# Mutating a minibinder against a 4,5-dioxygenase

The surface this binder covers is a helix and its neighboring loops on a 4,5-dioxygenase from Pseudomonadota, where nonpolar side chains lie among lysines, glutamates and an arginine. The 66-residue minibinder meets it with two strands, a helix and several loops.

Target sequence: MKYHAHIYWTSKFEKEIALELRIPLHNNKCGLGKIHDTQVGPHTFPMYQVSFDDSNKNFVEAFLKTHRNGLSILLHQITKEGDLYDHTLGARWLGNELKLNLEIFEEE

Starting binder sequence: SNNVYNVLRVRYIAESGEIYTIFVDVGDKLTKDDIRELLIFKGIEPTEKDVEEAYQIYLKDLKEAQ

Here is the predicted structure of the unmutated complex.
Amino acid sequence: MKYHAHIYWTSKFEKEIALELRIPLHNNKCGLGKIHDTQVGPHTFPMYQVSFDDSNKNFVEAFLKTHRNGLSILLHQITKEGDLYDHTLGARWLGNELKLNLEIFEEE
Amino acid sequence: SNNVYNVLRVRYIAESGEIYTIFVDVGDKLTKDDIRELLIFKGIEPTEKDVEEAYQIYLKDLKEAQ
């Protein structure tokens, strides 16, 4: 099974916290997406994507719960249900839930 | 390496002798004021010497990462 986490920030101070997490995540078999300082896809806040799978899921989720340090994080599985499901009913938030632009998933 | 997947690890020794690290985006163009604010956020009362030294380390690390 494949998973994404999206780690968001709302200030340069939160960005520094989010960037600290990239090193241990990389060292523990995670794929790291680009650092997006502007809106991309459904993500209306700055963020980067973390990619992981069943081999490290338990570590990654425990690490993020312990070390998010006040950041908002969206966790979801990659499913055949599609992106709308994956980012809504199939998603879990650590910390404050942030608004997503879901209209991009309905434009087919 | 100080550049791990688009992140610079800017490490400096404060006048107190404590070692502090800030993590910044390779793609950002941070000013000295930005560096000062990040040091304050880490709980440091930086002197102007601290800010200048951290900023010069940032500039050097950034140049080496490019």

Every structure and binding outcome here is predicted from a modeled interface, not measured. Each mutant is made from the best design so far, the incumbent, and compared with it; the starting design is the first incumbent. Target residues are always labeled as such, and all other residues belong to the binder.

## Mutant 1: I22R and K42R

Q: I22 on the second strand grazes target E16, while K42 on the helix forms salt bridges with target E16 and E20. What happens when both become arginine?

A: The calculation strongly disfavors the mutant and finds no reliable bound arrangement. Arginine keeps the charge at 42, so its shape may fit poorly, or the new charge at 22 may unsettle the strand.

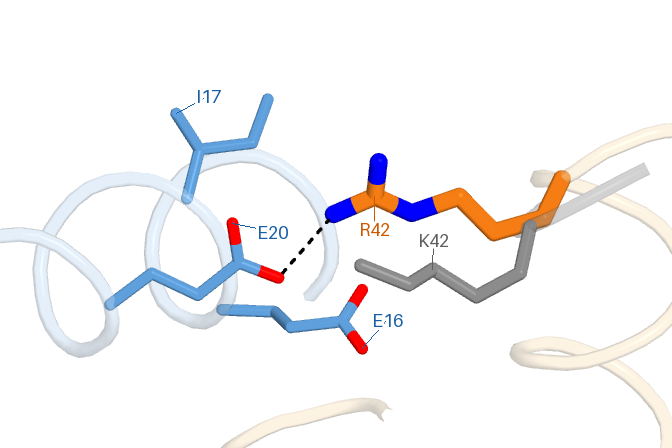
K42R beside target E16, I17 and E20, with the old side chain gray, the new one orange and target residues blue. Here and below, any dashes link polar atoms that lie close in one sampled model; the text follows the consensus of the predictions, so the two can differ.

## Mutant 2: F23Y and E37W

Q: F23 on the second strand lies against target E16, L19, E20 and I23. E37 on the helix touches target F13 and pairs with target K12. How do tyrosine at 23 and tryptophan at 37 fare?

A: They are disfavored, and the binder's placement becomes uncertain. Tyrosine may push a hydroxyl into a partly nonpolar site, and tryptophan cannot form a salt bridge.

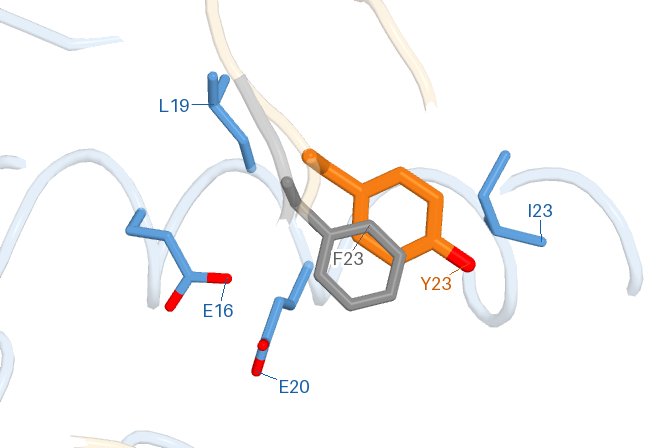
F23Y with target E16, L19, E20 and I23.

## Mutant 3: D28G and D34Y

Q: Loop residue D28 pairs with target K15 but sits near the like charge of target D37. D34 on the helix pairs with target K12. What if they become glycine and tyrosine, respectively?

A: This pair is heavily disfavored, with no dependable model of the complex. Losing attraction to the target lysines probably outweighs any relief from repulsion.

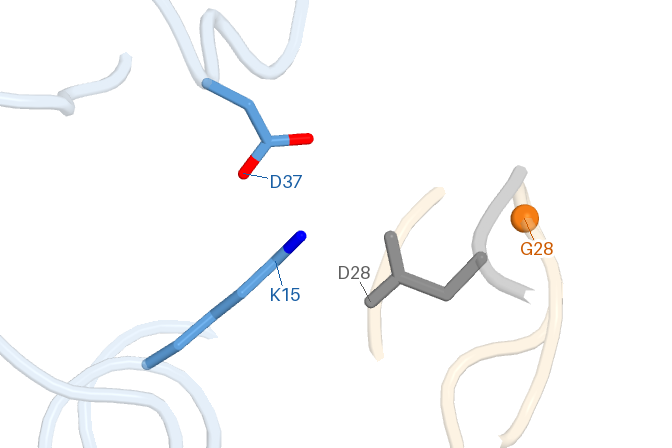
D28G laid onto the incumbent's pose, with target K15 and D37.

## Mutant 4: V24A, D34S and E37F

Q: V24 on the second strand brushes target L19, and D34 and E37 both pair with target K12. What follows from alanine, serine and phenylalanine in their places?

A: The calculation disfavors the combination and leaves its docking unresolved. A plausible cause is that target K12 loses its acidic partners.

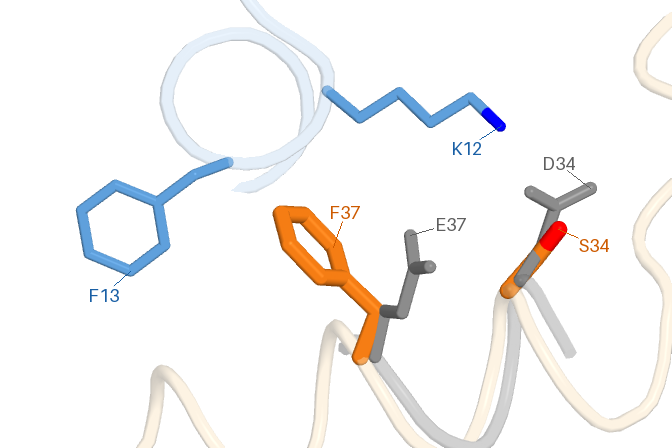
E37F and D34S with target K12 and F13.

## Mutant 5: V4W and K42W

Q: Loop residue V4 rests on target I23, and K42 pairs with target E16 and E20. How does tryptophan do at both positions?

A: It is disfavored by a wide margin, and no clear binding mode emerges. The large rings may crowd the interface, and position 42 no longer complements the target's glutamates.

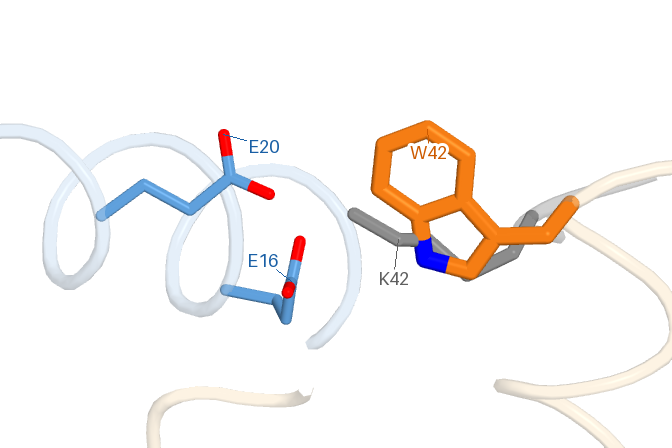
K42W superimposed on the incumbent's pose, with target E16 and E20.

## Mutant 6: D25S, E37D and F41R

Q: D25 on the second strand pairs with target K15 and touches target I35. On the helix, E37 pairs with target K12, and F41 covers target F13 and I17. What do serine, aspartate and arginine do here?

A: The mutant is disfavored, and its contacts cannot be trusted. Removing one acid, shortening another and placing a charge against a nonpolar patch could each contribute.

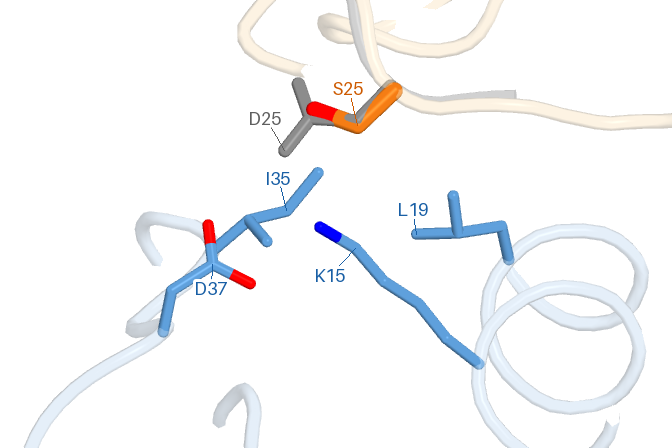
D25S with target K15, L19, I35 and D37.

## Mutant 7: V4N, Y5H and V7D

Q: V4 touches target I23. Its loop neighbor Y5 contacts target L32 and makes a backbone hydrogen bond with target R22, while V7 on the first strand meets target L19 and R22. What if all three become more polar?

A: The calculation strongly disfavors this and cannot place the binder convincingly. Nonpolar contact along this stretch probably matters more than any attraction between the new aspartate and target R22.

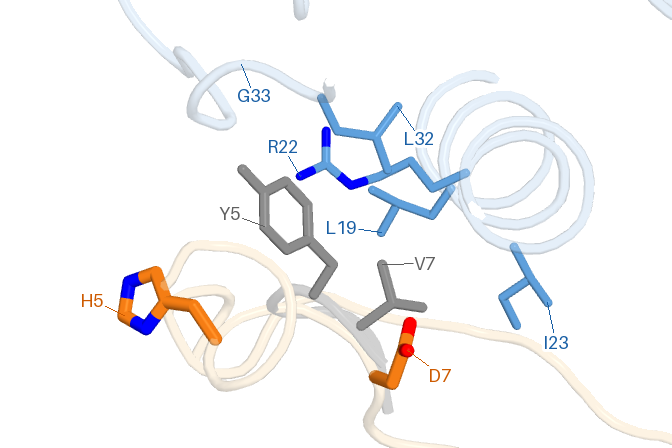
Y5H and V7D laid onto the incumbent's pose, with target L19, R22, I23 and L32.

## Mutant 8: R9K, L38M and F41R

Q: R9 on the first strand has no lasting target contact, L38 on the helix leans on target E16, and F41 covers target F13 and I17. How do lysine, methionine and arginine compare?

A: They are disfavored, leaving the bound geometry in doubt. F41R is shared with mutant 6, which casts suspicion on losing that ring without isolating its effect.

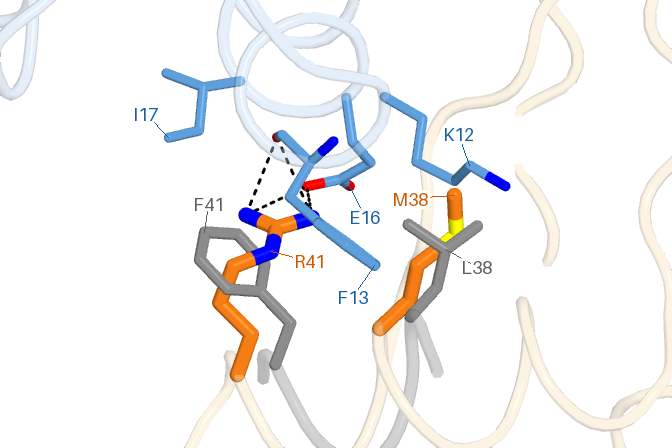
L38M and F41R with target K12, F13, E16 and I17.

## Mutant 9: N6L, D34Q and E37D

Q: Loop residue N6 skims target I35, while D34 and E37 engage target K12. What comes of leucine at 6, a neutral amide at 34 and a shorter acid at 37?

A: The result is strongly disfavored and has no well-defined pose. Weaker pairing with target K12 is a likely reason, although the loop mutation may also cost something.

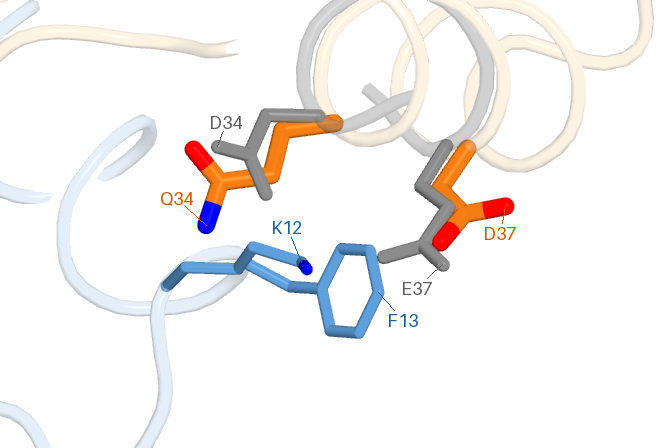
E37D and D34Q overlaid on the incumbent's pose, with target K12 and F13.

## Mutant 10: V7I and D28W

Q: V7 sits against target L19 and R22, and D28 pairs with target K15. What is the effect of enlarging them to isoleucine and tryptophan?

A: The calculation disfavors it heavily, yielding no credible complex. As in mutant 3, the missing acid at 28 may be responsible, though even an extra methyl group at 7 could crowd its site.

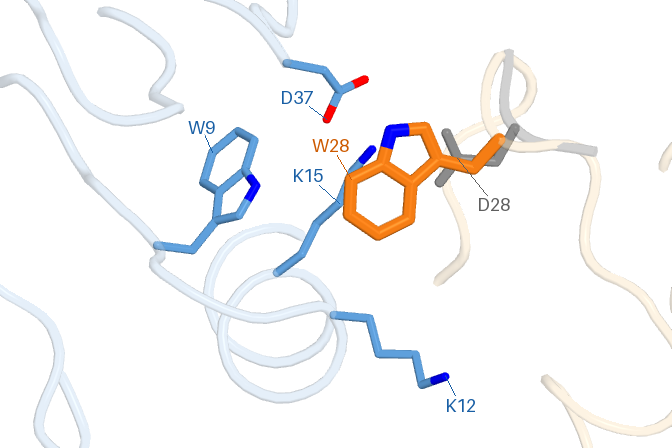
D28W laid onto the incumbent's pose, with target W9, K12, K15 and D37.

## Mutant 11: I22Q and D28K

Q: I22 lightly contacts target E16, and D28 lies near both target K15 and target D37. What happens with glutamine at 22 and a reversed charge at 28?

A: The mutant is strongly disfavored and its position is uncertain, so the starting design remains the incumbent. Lysine could attract target D37, but it may repel target K15 more.

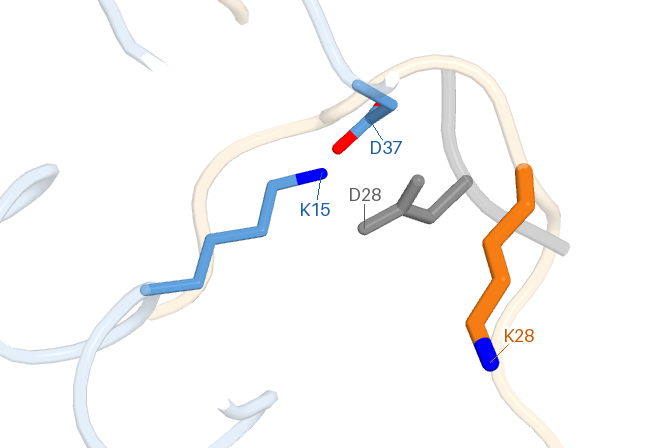
D28K superimposed on the incumbent's pose, with target K15 and D37.

## Mutant 12: G27R and L38F

Q: Loop residue G27 makes no consistent target contact, and L38 touches target E16. How do arginine at 27 and phenylalanine at 38 fare?

A: The calculation strongly favors them, and both carry forward in the new incumbent. R27 forms a salt bridge with target D37 and a hydrogen bond to the backbone of target I35. F38 spreads across target K12, F13 and E16. Meanwhile, D25 loses contact with target I35, and K42 loses its bridge to target E20.

Arginine plausibly helps by offering a positive partner to a target acid that already faces the binder's D25 and D28, while the ring may fill space that leucine leaves open. Neither mutation is tested alone, so the gain belongs to the pair.

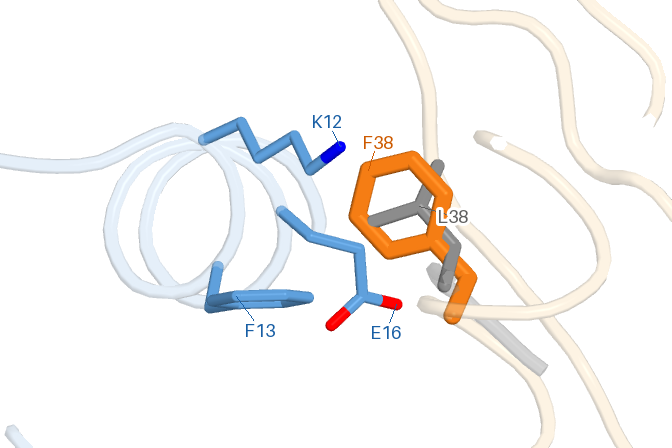
L38F with target K12, F13 and E16.

## Mutant 13: I13T and K32R

Q: Neither I13 on the first strand nor K32 on the helix stays in touch with the target. What happens when they become threonine and arginine?

A: This mutant is favored and becomes the incumbent, keeping both mutations. The new residues also lack steady target contacts, although V4 now reaches target H26. The effect may be indirect, since contacts at the mutated positions do not explain it.

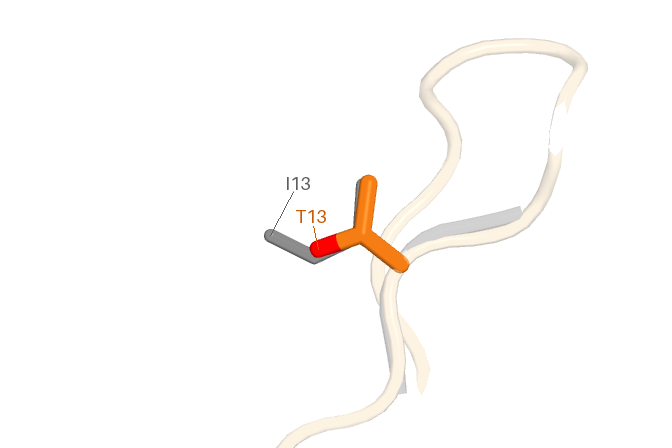
I13T, with no target residue near enough to be drawn.

## Mutant 14: N6G, I22L and I44L

Q: N6 grazes target R22 and I35, I22 brushes target E16, and loop residue I44 has no regular target partner. What do glycine at 6 and leucines at 22 and 44 bring?

A: The calculation favors the set, and all three pass into the new incumbent. G6 only skims target I35, L22 still brushes target E16, and L44 gains no steady contact. V4 loses its contact with target H26. Nothing in these contacts clearly accounts for the gain.

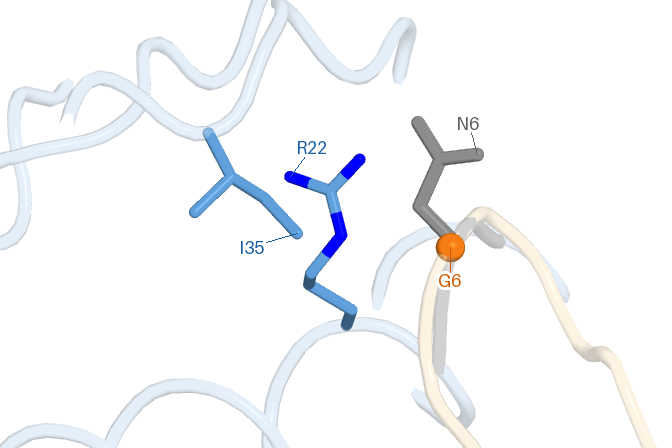
N6G with target R22 and I35.

## Mutant 15: V4I and F41R

Q: V4 rests on target I23, and F41 covers target F13 and I17. How does the design respond to isoleucine at 4 and arginine at 41?

A: It is strongly disfavored. I4 still meets target I23, but R41 touches only target F13, and E37 no longer nestles against target K12. Losing nonpolar cover over target I17 is a likely cause, consistent with the other mutants containing F41R, though V4I may share the blame.

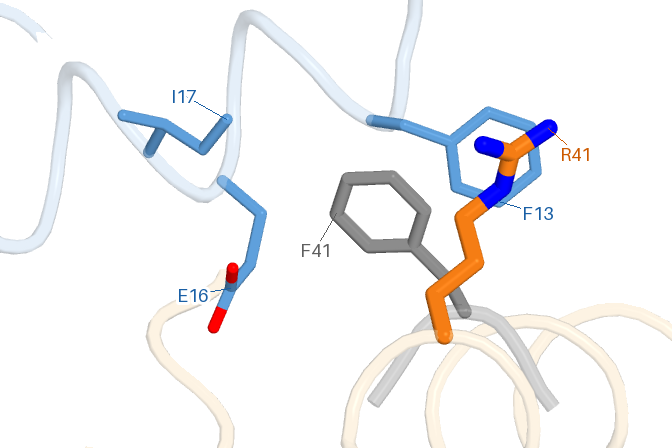
F41R with target F13, E16 and I17.

## Mutant 16: F23Q and E37Q

Q: F23 lies against target E16, L19, E20 and I23 and makes a backbone hydrogen bond with target E16. E37 touches target F13 and pairs with target K12. What if both become glutamine?

A: The calculation disfavors this by a large margin. The modeled binder moves elsewhere, with Q23 grazing target T66 and Q37 against target N58, F59 and A62. Removing the ring and the charge together probably leaves too little to anchor the original pose.

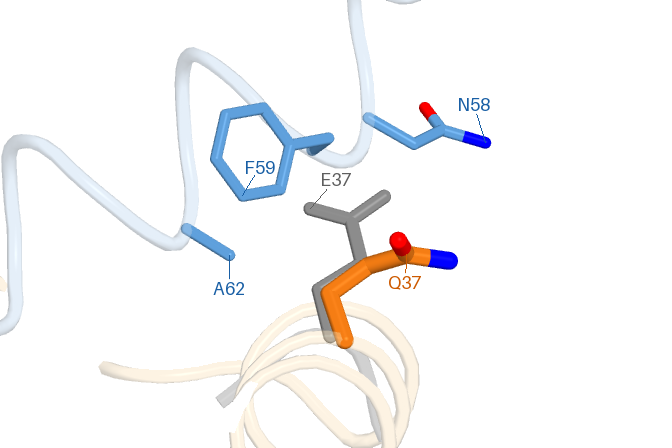
E37Q with target N58, F59 and A62, the old binder laid onto the new pose.

## Mutant 17: V7E and D34E

Q: V7 contacts target L19 and R22, and D34 pairs with target K12. How does glutamate fare at both positions?

A: It is heavily disfavored, and the incumbent stands. The pose changes: E7 has no stable target contact, while E34 touches target A62, pairs with target K65 and approaches the like charge of target E61. As with V7D, an acid beside nonpolar target L19 may be the problem. A new salt bridge need not signal a better design.

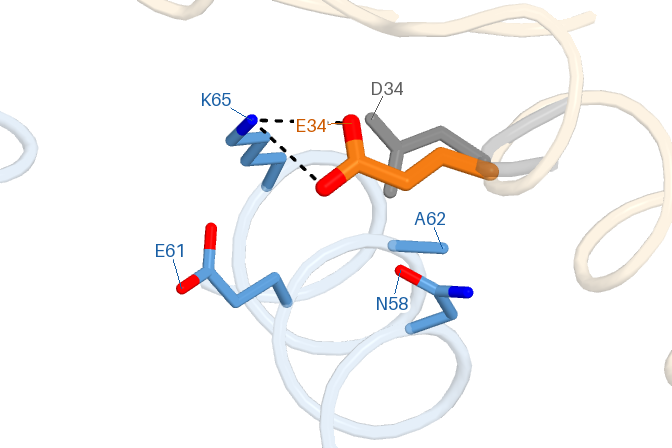
D34E with target N58, E61, A62 and K65, the old binder laid onto the new pose.

## The resulting design

The best design overall is mutant 14, which carries N6G, I13T, I22L, G27R, K32R, L38F and I44L. The calculation strongly favors it over the start and predicts its interface with confidence.

Final binder sequence: SNNVYGVLRVRYTAESGEIYTLFVDVRDKLTRDDIREFLIFKGLEPTEKDVEEAYQIYLKDLKEAQ

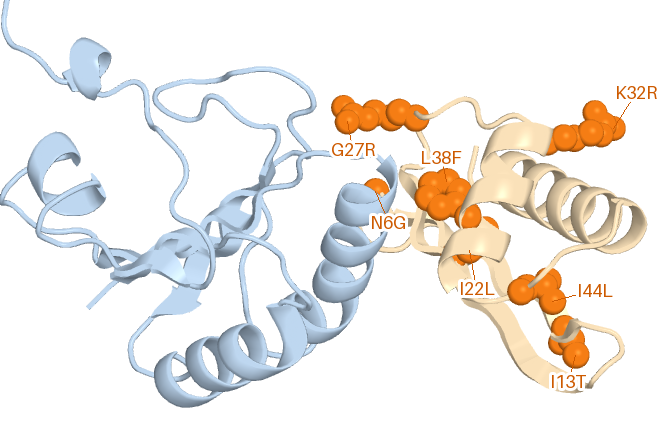
The whole final complex, with the target pale blue, the binder pale orange and side chains that differ from the start as orange spheres.

## What this target wants from a binder

The predictions favor nonpolar cover along the target helix. F23 lies over target L19 and I23, F38 spans target K12, F13 and E16, and F41 covers target F13 and I17. Compact V4 and V7 extend this layer, and Y5 reaches target R22, H26 and L32.

Around that core, they favor complementary charges: D34 and E37 for target K12, D25 and D28 for target K15, K42 for target E16, and R27 for target D37. The largest predicted gain comes from adding R27 and F38 together while retaining the other main interface side chains.

The changes to avoid, by these predictions, are more polar residues at 7, 23 or 41, removal or resizing of the acids facing the target lysines, and bulkier residues at 4, 7 or 42. Because every mutant combines mutations, these position-by-position preferences remain inferences.